The target was formamidopyrimidine-DNA glycosylase from Wolbachia pipientis wMel, a repair enzyme that excises oxidized purines from DNA. The site was formed largely by loops, with contributions from strands and helices, and combined hydrophobic patches with many basic side chains and a few acidic ones.

Target sequence: PELPEVEVISNFLLDKIKNKQISNVIVNNWNLRAPITKNIDDMLKGKVIRNIKRRGKYTIWNTDGSVAVIIHLGMSGKLIYADHDQMRNKHDHVVFLFSDNTSIIFNDPRRFGLVIVLNKEQETDFFSDFGIEPLTDEFSGDYLQELLKNKKVNIKSALMDNKSIVGVGNIYASESLFRARISPLRSAKNLTYRECEKLAAEIKNTLSDAIAAGGSTLKDYAQPSGSAGYFQNNFYVYGKVQKPCKICNNIITLIRQNGRSTYFCNACQN

Starting design, a helical minibinder of 71 residues: DLSPEERRWFRAVLKWGRLYMAHQDILAEGLEELDEEGYDLDDDEAYDKLFSDPLIAALRREHMGDDADDD

Structure prediction before any mutation:
């Protein structure tokens, strides 16, 4: 899950669990890669969820007890809303039970998710190195030009640096660069001002379109309702190895950049 | 005002958060390759194999190894 998927999840949770009281947190498996908060049940029992927001790829549940639940889905994590008793499934690692007998279930086959509780000082420290939110007005062509002017690294790697811009991963970097007609091989500092304006706009458009489509479902991502995302049906380049470009019919190129697959149309992107 | 245990726990959380922030896509592609090779991704052996890859091991050392020296 990248920014759009976590945004869809956070908006669903805000609608479903805002103002609910946590009765218990059940940890069926403590052995995630990142340590779960040891006394999570004691810290959350009785607390009321007052707001849900997103920062980068994290969903953040603010409570009335001066602590927040912070969840990263990793690569395979899902948050499932259950409105009644539900059989325990394989990989249901953490269950947030509410006093009205509904629940949120964190299911994560690969266990790269993060489920923690932080106070306000810890939350501030945790997010202190995070870059700008790309869906804010502060993220602009002017911002991109200043950010990129001294970066020799390729533009795709620069976009995926979460200390600079949060929540843009491999899917949405590749798709945004295609829409902006910019080659992922370009050195970031060599983008012109007009290219920065176009790229900032296309990042916003690509992320917004993905949110409206409920995100992208490739393997594991699902909305908390159980529904798939549909933005993958609109991909121009991502995963399109050996397929014709929708615009010019040239075959989509696959290369490796810094250990990551990069998909682009060599004819459309310069 | 944090206890020593709380500080160690929070440092571990920061290391994992930074690794995810920087390199989630590399980790995901490594796991896909292991899945295609037939590894059971429910098994810790798959993850030992993932972190034995020289690129991924170097990335983990970059984000986690420096803090290990503080112990």
């Amino acid at each position: 899950p990248e920014l759009p998927e976590v945004e869809v999840i956070s908006n669903f949770l805000l609608d479903k669990i805002k103002n609910k009281q946590i009765s218990n947190v059940i940890v069926n498996n403590w052995n995630l890669r990142a340590p779960i908060t040891k006394n999570i049940d004691d810290m959350l029992k009785g607390k009321v969820i007052r707001n849900i927001k997103r920062r980068g790829k994290y969903t953040i549940w603010n409570t009335d007890g001066s602590v927040a639940v912070i969840i990263h889905l990793g690569m395979s994590g899902k948050l499932i809303y259950a409105d009644h008793d539900q059989m325990r499934n394989k990989h249901d690692h953490v269950v947030f039970l509410f006093s009205d007998n509904t629940s949120i279930i964190f299911n994560d086959p690969r266990r790269f998710g993060l489920v923690i509780v932080l106070n306000k000082e810890q939350e501030t420290d945790f997010f202190s190195d995070f870059g700008i939110e790309p869906l804010t007005d502060e993220f602009s062509g002017d911002y991109l030009q200043e950010l990129l002017k001294n970066k020799k690294v390729n533009i795709k790697s620069a976009l995926m640096d979460n200390k600079s811009i949060v929540g843009v991963g491999n899917i949405y970097a590749s798709e945004s660069l295609f829409r902006a007609r910019i080659s992922p091989l370009r050195s970031a500092k060599n983008l012109t001002y007009r290219e920065c304006e176009k790229l900032a706009a296309e990042i916003k458009n690509t992320l917004s379109d993905a949110i409206a489509a409920g995100g992208s479902t490739l393997k594991d991502y699902a909305q908390p309702s159980g529904s798939a995302g549909y933005f993958q049906n609109n991909f121009y380049v991502y995963g399109k190895v050996q397929k014709p470009c929708k615009i010019c019919n040239n075959i989509i190129t696959l290369i490796r950049q810094n250990g990551r697959s990069t998909y682009f149309c060599n004819a459309c992107q310069n | 005002d944090l206890s020593p245990e709380e500080r160690r726990w929070f440092r571990a959380v920061l290391k994992w958060g930074r690794l995810y922030m920087a390199h989630q896509d590399i980790l995901a592609e490594g796991l896909e390759e292991l899945d295609e090779e037939g590894y059971d991704l429910d098994d810790d052996e798959a993850y030992d194999k993932l972190f034995s890859d020289p690129l991924i091991a170097a990335l983990r050392r970059e984000h986690m190894g420096d803090d290990a020296d503080d112990d």

All structures and all gains or losses in binding were computed, and none was checked by experiment. Each trial mutated the binder and was compared with the current lead, initially the starting design.

Trial 1 introduced L31K in helix 1, and the predicted effect was strongly negative. Leu31 had packed against target Met75 and Phe112, whereas the lysine variant could not be placed reliably. A charge was probably poorly tolerated on this nonpolar patch.

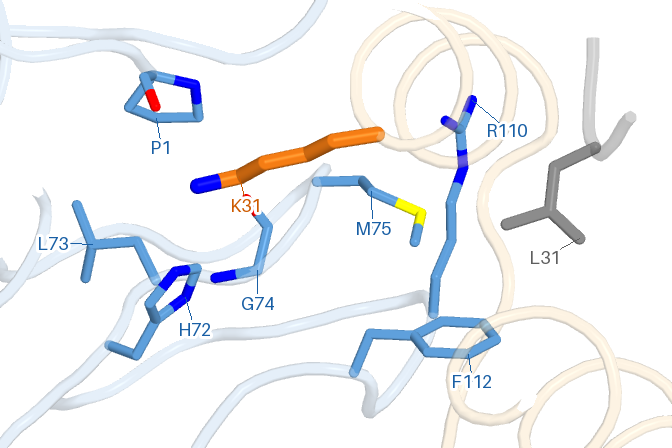
L31K superimposed on the earlier pose near target Met75, Arg110 and Phe112, with the old side chain gray, the new one orange and target residues blue. The close-ups each come from a single predicted structure, whose polar contacts are dashed; only those that persist from model to model count as bonds in the text.

In trial 2, D44E in helix 2 was favored by the calculation and gave the new lead. Both acids formed salt bridges with target Arg33 and Arg111, while binder Leu31 exchanged target Phe112 for Arg110. The longer glutamate may have reached the arginines more comfortably, although the contacts alone did not explain the gain.

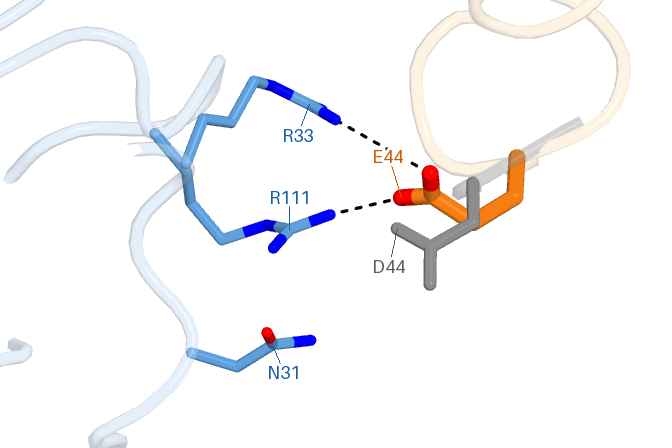
D44E with target Asn31, Arg33 and Arg111.

The helix 1 mutation E33W, in trial 3, underperformed in silico. Glu33 had paired with target Arg256, but tryptophan found no stable partner. A new hydrogen bond between binder Asp42 and target His91 apparently did not make up for the lost salt bridge.

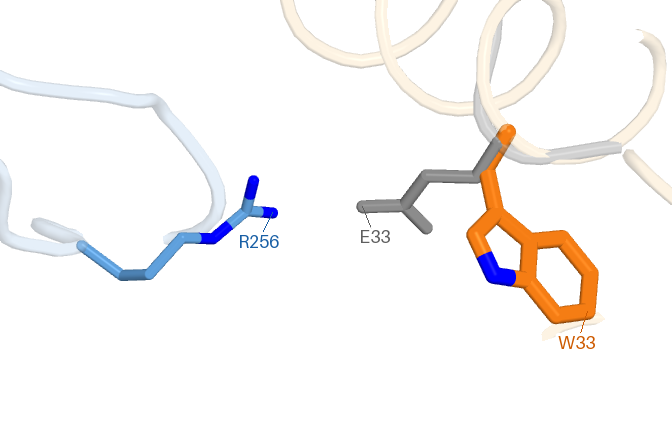
E33W beside target Arg256.

Trial 4 tested L31F, which was strongly disfavored. In the current lead, Leu31 rested against target Met75 and Arg110, and with phenylalanine no dependable binding mode emerged. Hydrophobicity alone thus seemed insufficient, perhaps because the rigid ring was too bulky for the space.

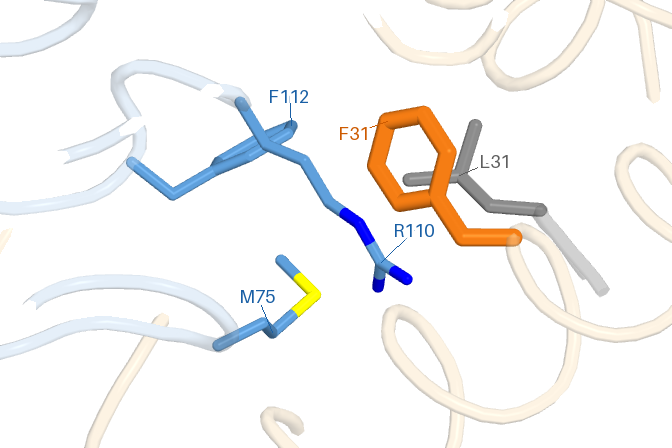
L31F with target Met75, Arg110 and Phe112.

In trial 5, L41F, in the loop after helix 1, was expected to hurt binding substantially. Leu41 had lain against target Arg110, and the mutant's placement was uncertain. Leucine may have fitted along the arginine side chain in a way that the larger ring could not.

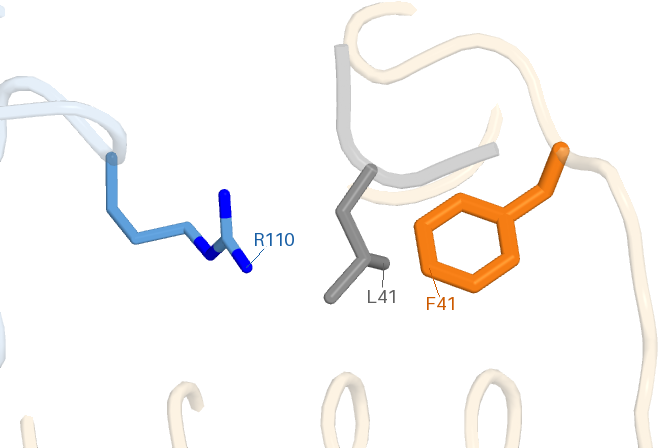
L41F overlaid on the earlier pose beside target Arg110.

L31G, in trial 6, underperformed by a wide margin in silico. Glycine removed the side chain that had met target Met75 and Arg110, and no well-defined complex resulted. Both the lost packing and glycine's tendency to destabilize helices could have contributed.

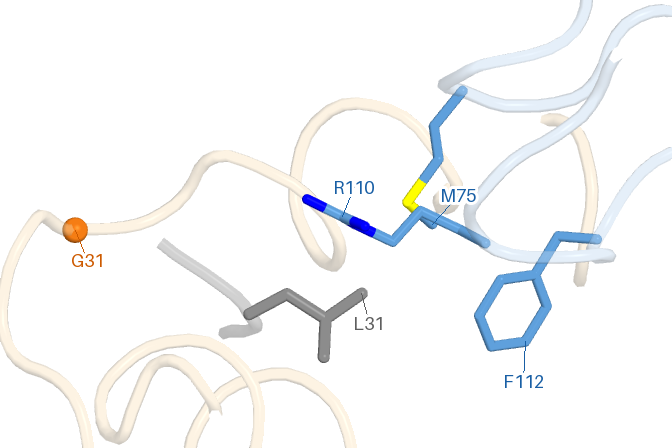
L31G placed on the earlier pose with target Met75, Arg110 and Phe112.

Trial 7 made L14K in helix 1, with a positive predicted effect, and the mutation was carried forward. Like leucine, lysine packed against target Phe126, but it also formed a salt bridge with target Asp125. Binder Val13 lost its own contact with that phenylalanine. Lysine plausibly suited this position because its methylene groups preserved the packing while its amine reached the neighboring acid.

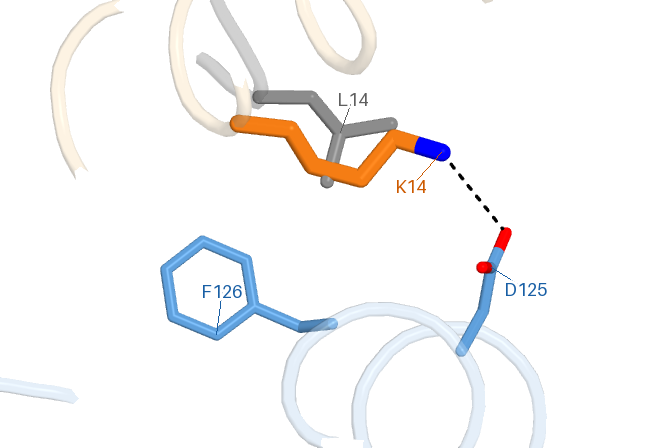
L14K with target Asp125 and Phe126.

In trial 8, the calculation strongly disfavored Y20S in helix 1. Tyr20 had contacted target Phe112, and the serine variant adopted no reliable pose. A short polar side chain presumably left that aromatic surface uncovered.

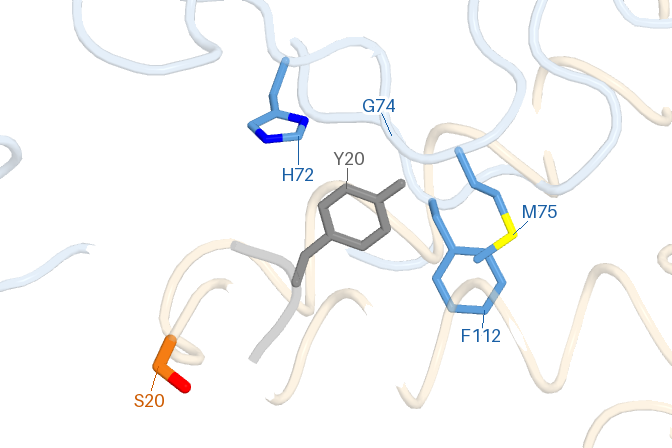
Y20S superimposed on the earlier pose near target His72, Gly74, Met75 and Phe112.

Trial 9 tested Y20M, which far outperformed the current lead in silico and replaced it. Methionine packed against target His72 as well as Phe112, whereas tyrosine in the preceding lead had engaged only the latter. Three hydrogen bonds also appeared: binder Trp16 to the backbone of target Phe112, the backbone of binder Gly17 to target Tyr58, and binder Arg18 to the backbone of target Phe126. The flexible nonpolar side chain may have let the helix settle more closely into the site.

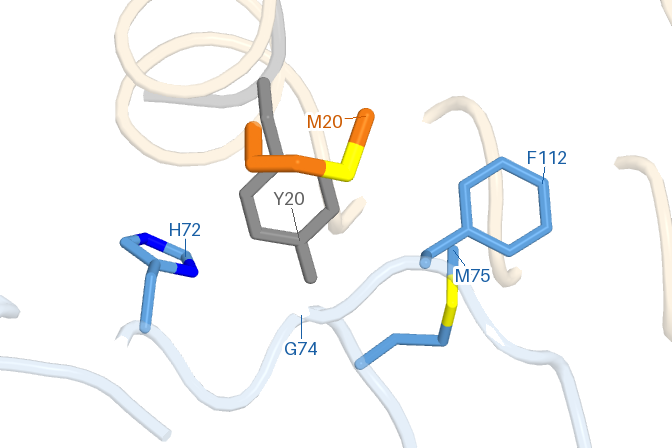
Y20M with target His72, Gly74, Met75 and Phe112.

For D25L in helix 1, trial 10, the predicted effect was large and negative. Asp25 had formed a salt bridge with target Arg260, and the leucine variant could not be positioned with confidence. Leaving this arginine without its acidic partner was a likely cause.

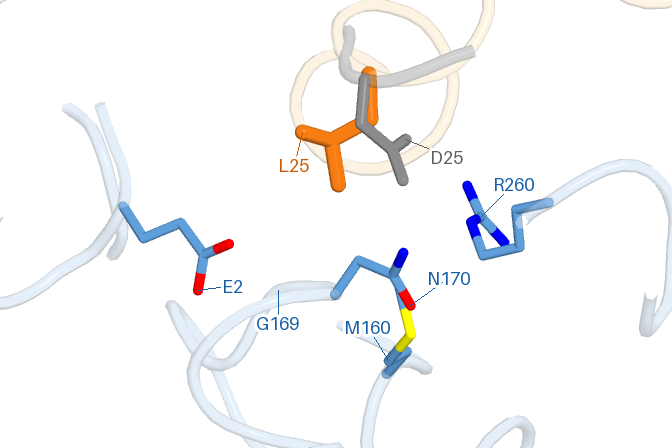
D25L overlaid on the earlier pose near target Glu2, Met160, Asn170 and Arg260.

Trial 11 introduced F51Y in helix 2, which was expected to hurt. Phe51 had packed against target Phe112, whereas tyrosine only grazed that residue and target Arg33. Binder Met20 shifted from target His72 to Gly74 and Met75, and binder Gln24 gained a hydrogen bond to the backbone of target Gly74. The added hydroxyl seemed to unsettle the packing around the target's phenylalanine.

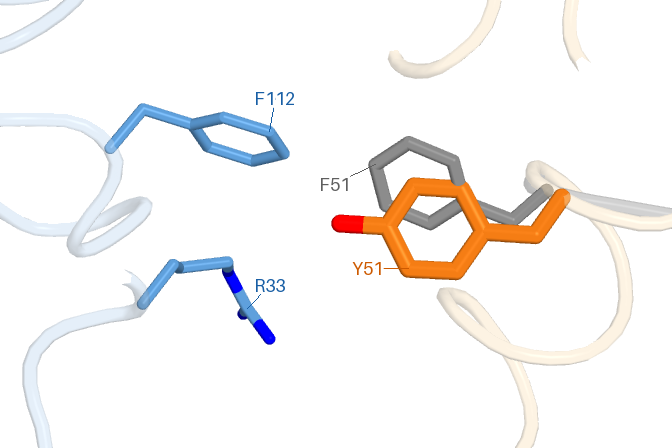
F51Y with target Arg33 and Phe112.

In trial 12, V13F in helix 1 was heavily disfavored by the calculation. Phenylalanine retained valine's contacts with target Pro35, Leu114 and Ile116 and added Ala34. However, binder Trp9 lost its hydrogen bond to the backbone of target Pro35 and its packing against target Thr37 and Ile116. The larger ring probably displaced this tryptophan, one helical turn away, at a cost that outweighed the extra contact.

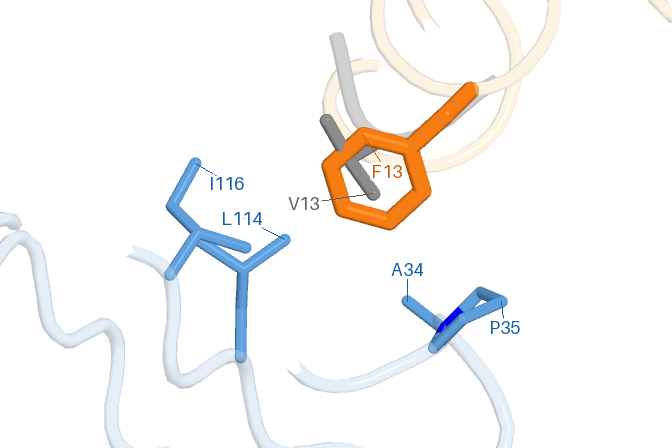
V13F with target Ala34, Pro35, Leu114 and Ile116.

E44T, in trial 13, underperformed in silico. The salt bridges from Glu44 to target Arg33 and Arg111 disappeared, and the short, neutral threonine made no lasting contact, suggesting that the charge mattered. Packing was also lost between binder Val13 and target Leu114, and between binder Ile26 and target Gly259.

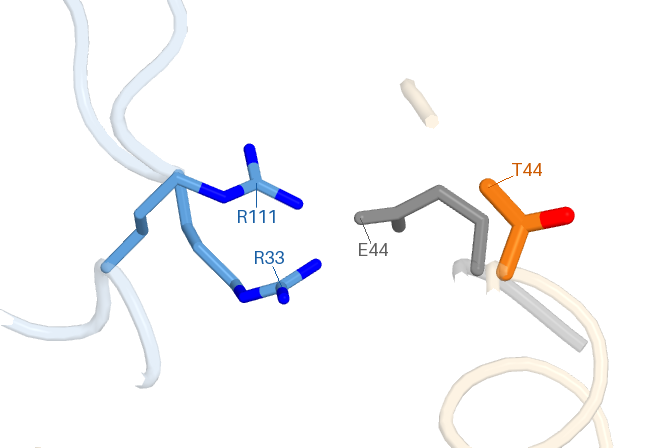
E44T with target Arg33 and Arg111.

Trial 14 tested V13A, whose predicted effect was about neutral, so the current lead kept valine. Alanine still touched target Ile116 but no longer reached Pro35 or Leu114. Avoiding excess bulk at this position appeared to matter more than keeping those contacts.

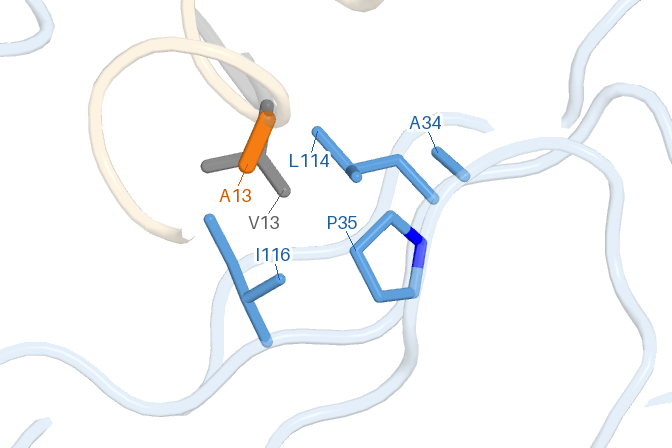
V13A with target Ala34, Pro35, Leu114 and Ile116.

In trial 15, the charge reversal E44K had a negative predicted effect. Where glutamate had bridged target Arg33 and Arg111, lysine formed no persistent interaction. Repulsion was possible, but the lost salt bridges could account for both this result and that of threonine.

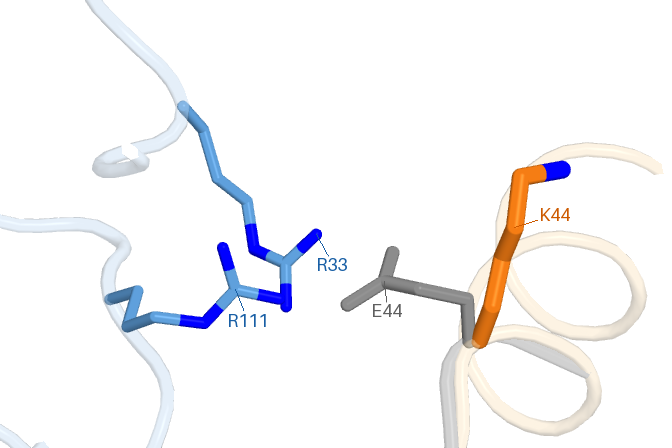
E44K with target Arg33 and Arg111.

Trial 16 made G17M in helix 1, and the calculation disfavored it. Packing against target Tyr58, Phe126 and Phe130 replaced glycine's backbone hydrogen bond to that tyrosine, and binder Gln24 gained a hydrogen bond to the backbone of target Gly74. Meanwhile, binder Met20 left target His72, and hydrogen bonds were lost from binder Arg18 to the target Phe126 backbone and from the binder Met21 backbone to target Lys57. The added side chain may have propped the helix away from the surface.

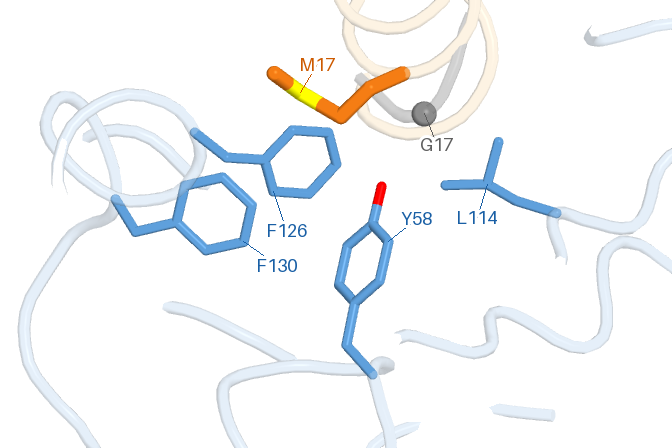
G17M with target Tyr58, Leu114, Phe126 and Phe130.

The best design overall was the lead from trial 9, carrying D44E, L14K and Y20M. It far outperformed the starting design in silico, and its interface was predicted with confidence.

Final sequence: DLSPEERRWFRAVKKWGRLMMAHQDILAEGLEELDEEGYDLDDEEAYDKLFSDPLIAALRREHMGDDADDD

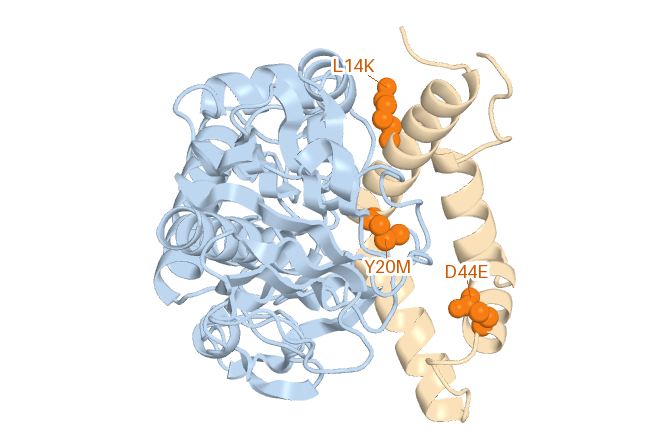
The whole final complex, with the target pale blue, the binder pale orange and the side chains that differ from the start as orange spheres.

Taken together, the predictions favored a binder whose first helix lay close to the target and presented nonpolar side chains of well-matched size. Binder position 20 did best with methionine against target His72 and Phe112, and position 31 with leucine against target Met75, Arg110 and Phe112. Outside that helix, binder Leu41 on target Arg110 and binder Phe51 on target Phe112 were preferred to the alternatives tried. Small residues were favored at binder positions 13 (valine or alanine) and 17 (glycine). Binder Trp9, Phe10, Trp16, Met21 and Tyr47 also packed in the modelled interface but were not varied.

Around this core, the predictions favored complementary charges: binder Glu44 for target Arg33 and Arg111, binder Asp25 for target Arg260, and binder Lys14 for target Asp125. Glutamate was also preferred to tryptophan at binder position 33, although binder Glu29 was the partner of target Arg256 in the final model. The calculation disfavored removing the acids at binder positions 25, 33 and 44, placing lysine or glycine at 31 or serine at 20, adding a hydroxyl at 51, and adding bulk at 13, 17, 31 or 41, even where the larger side chain made new contacts of its own.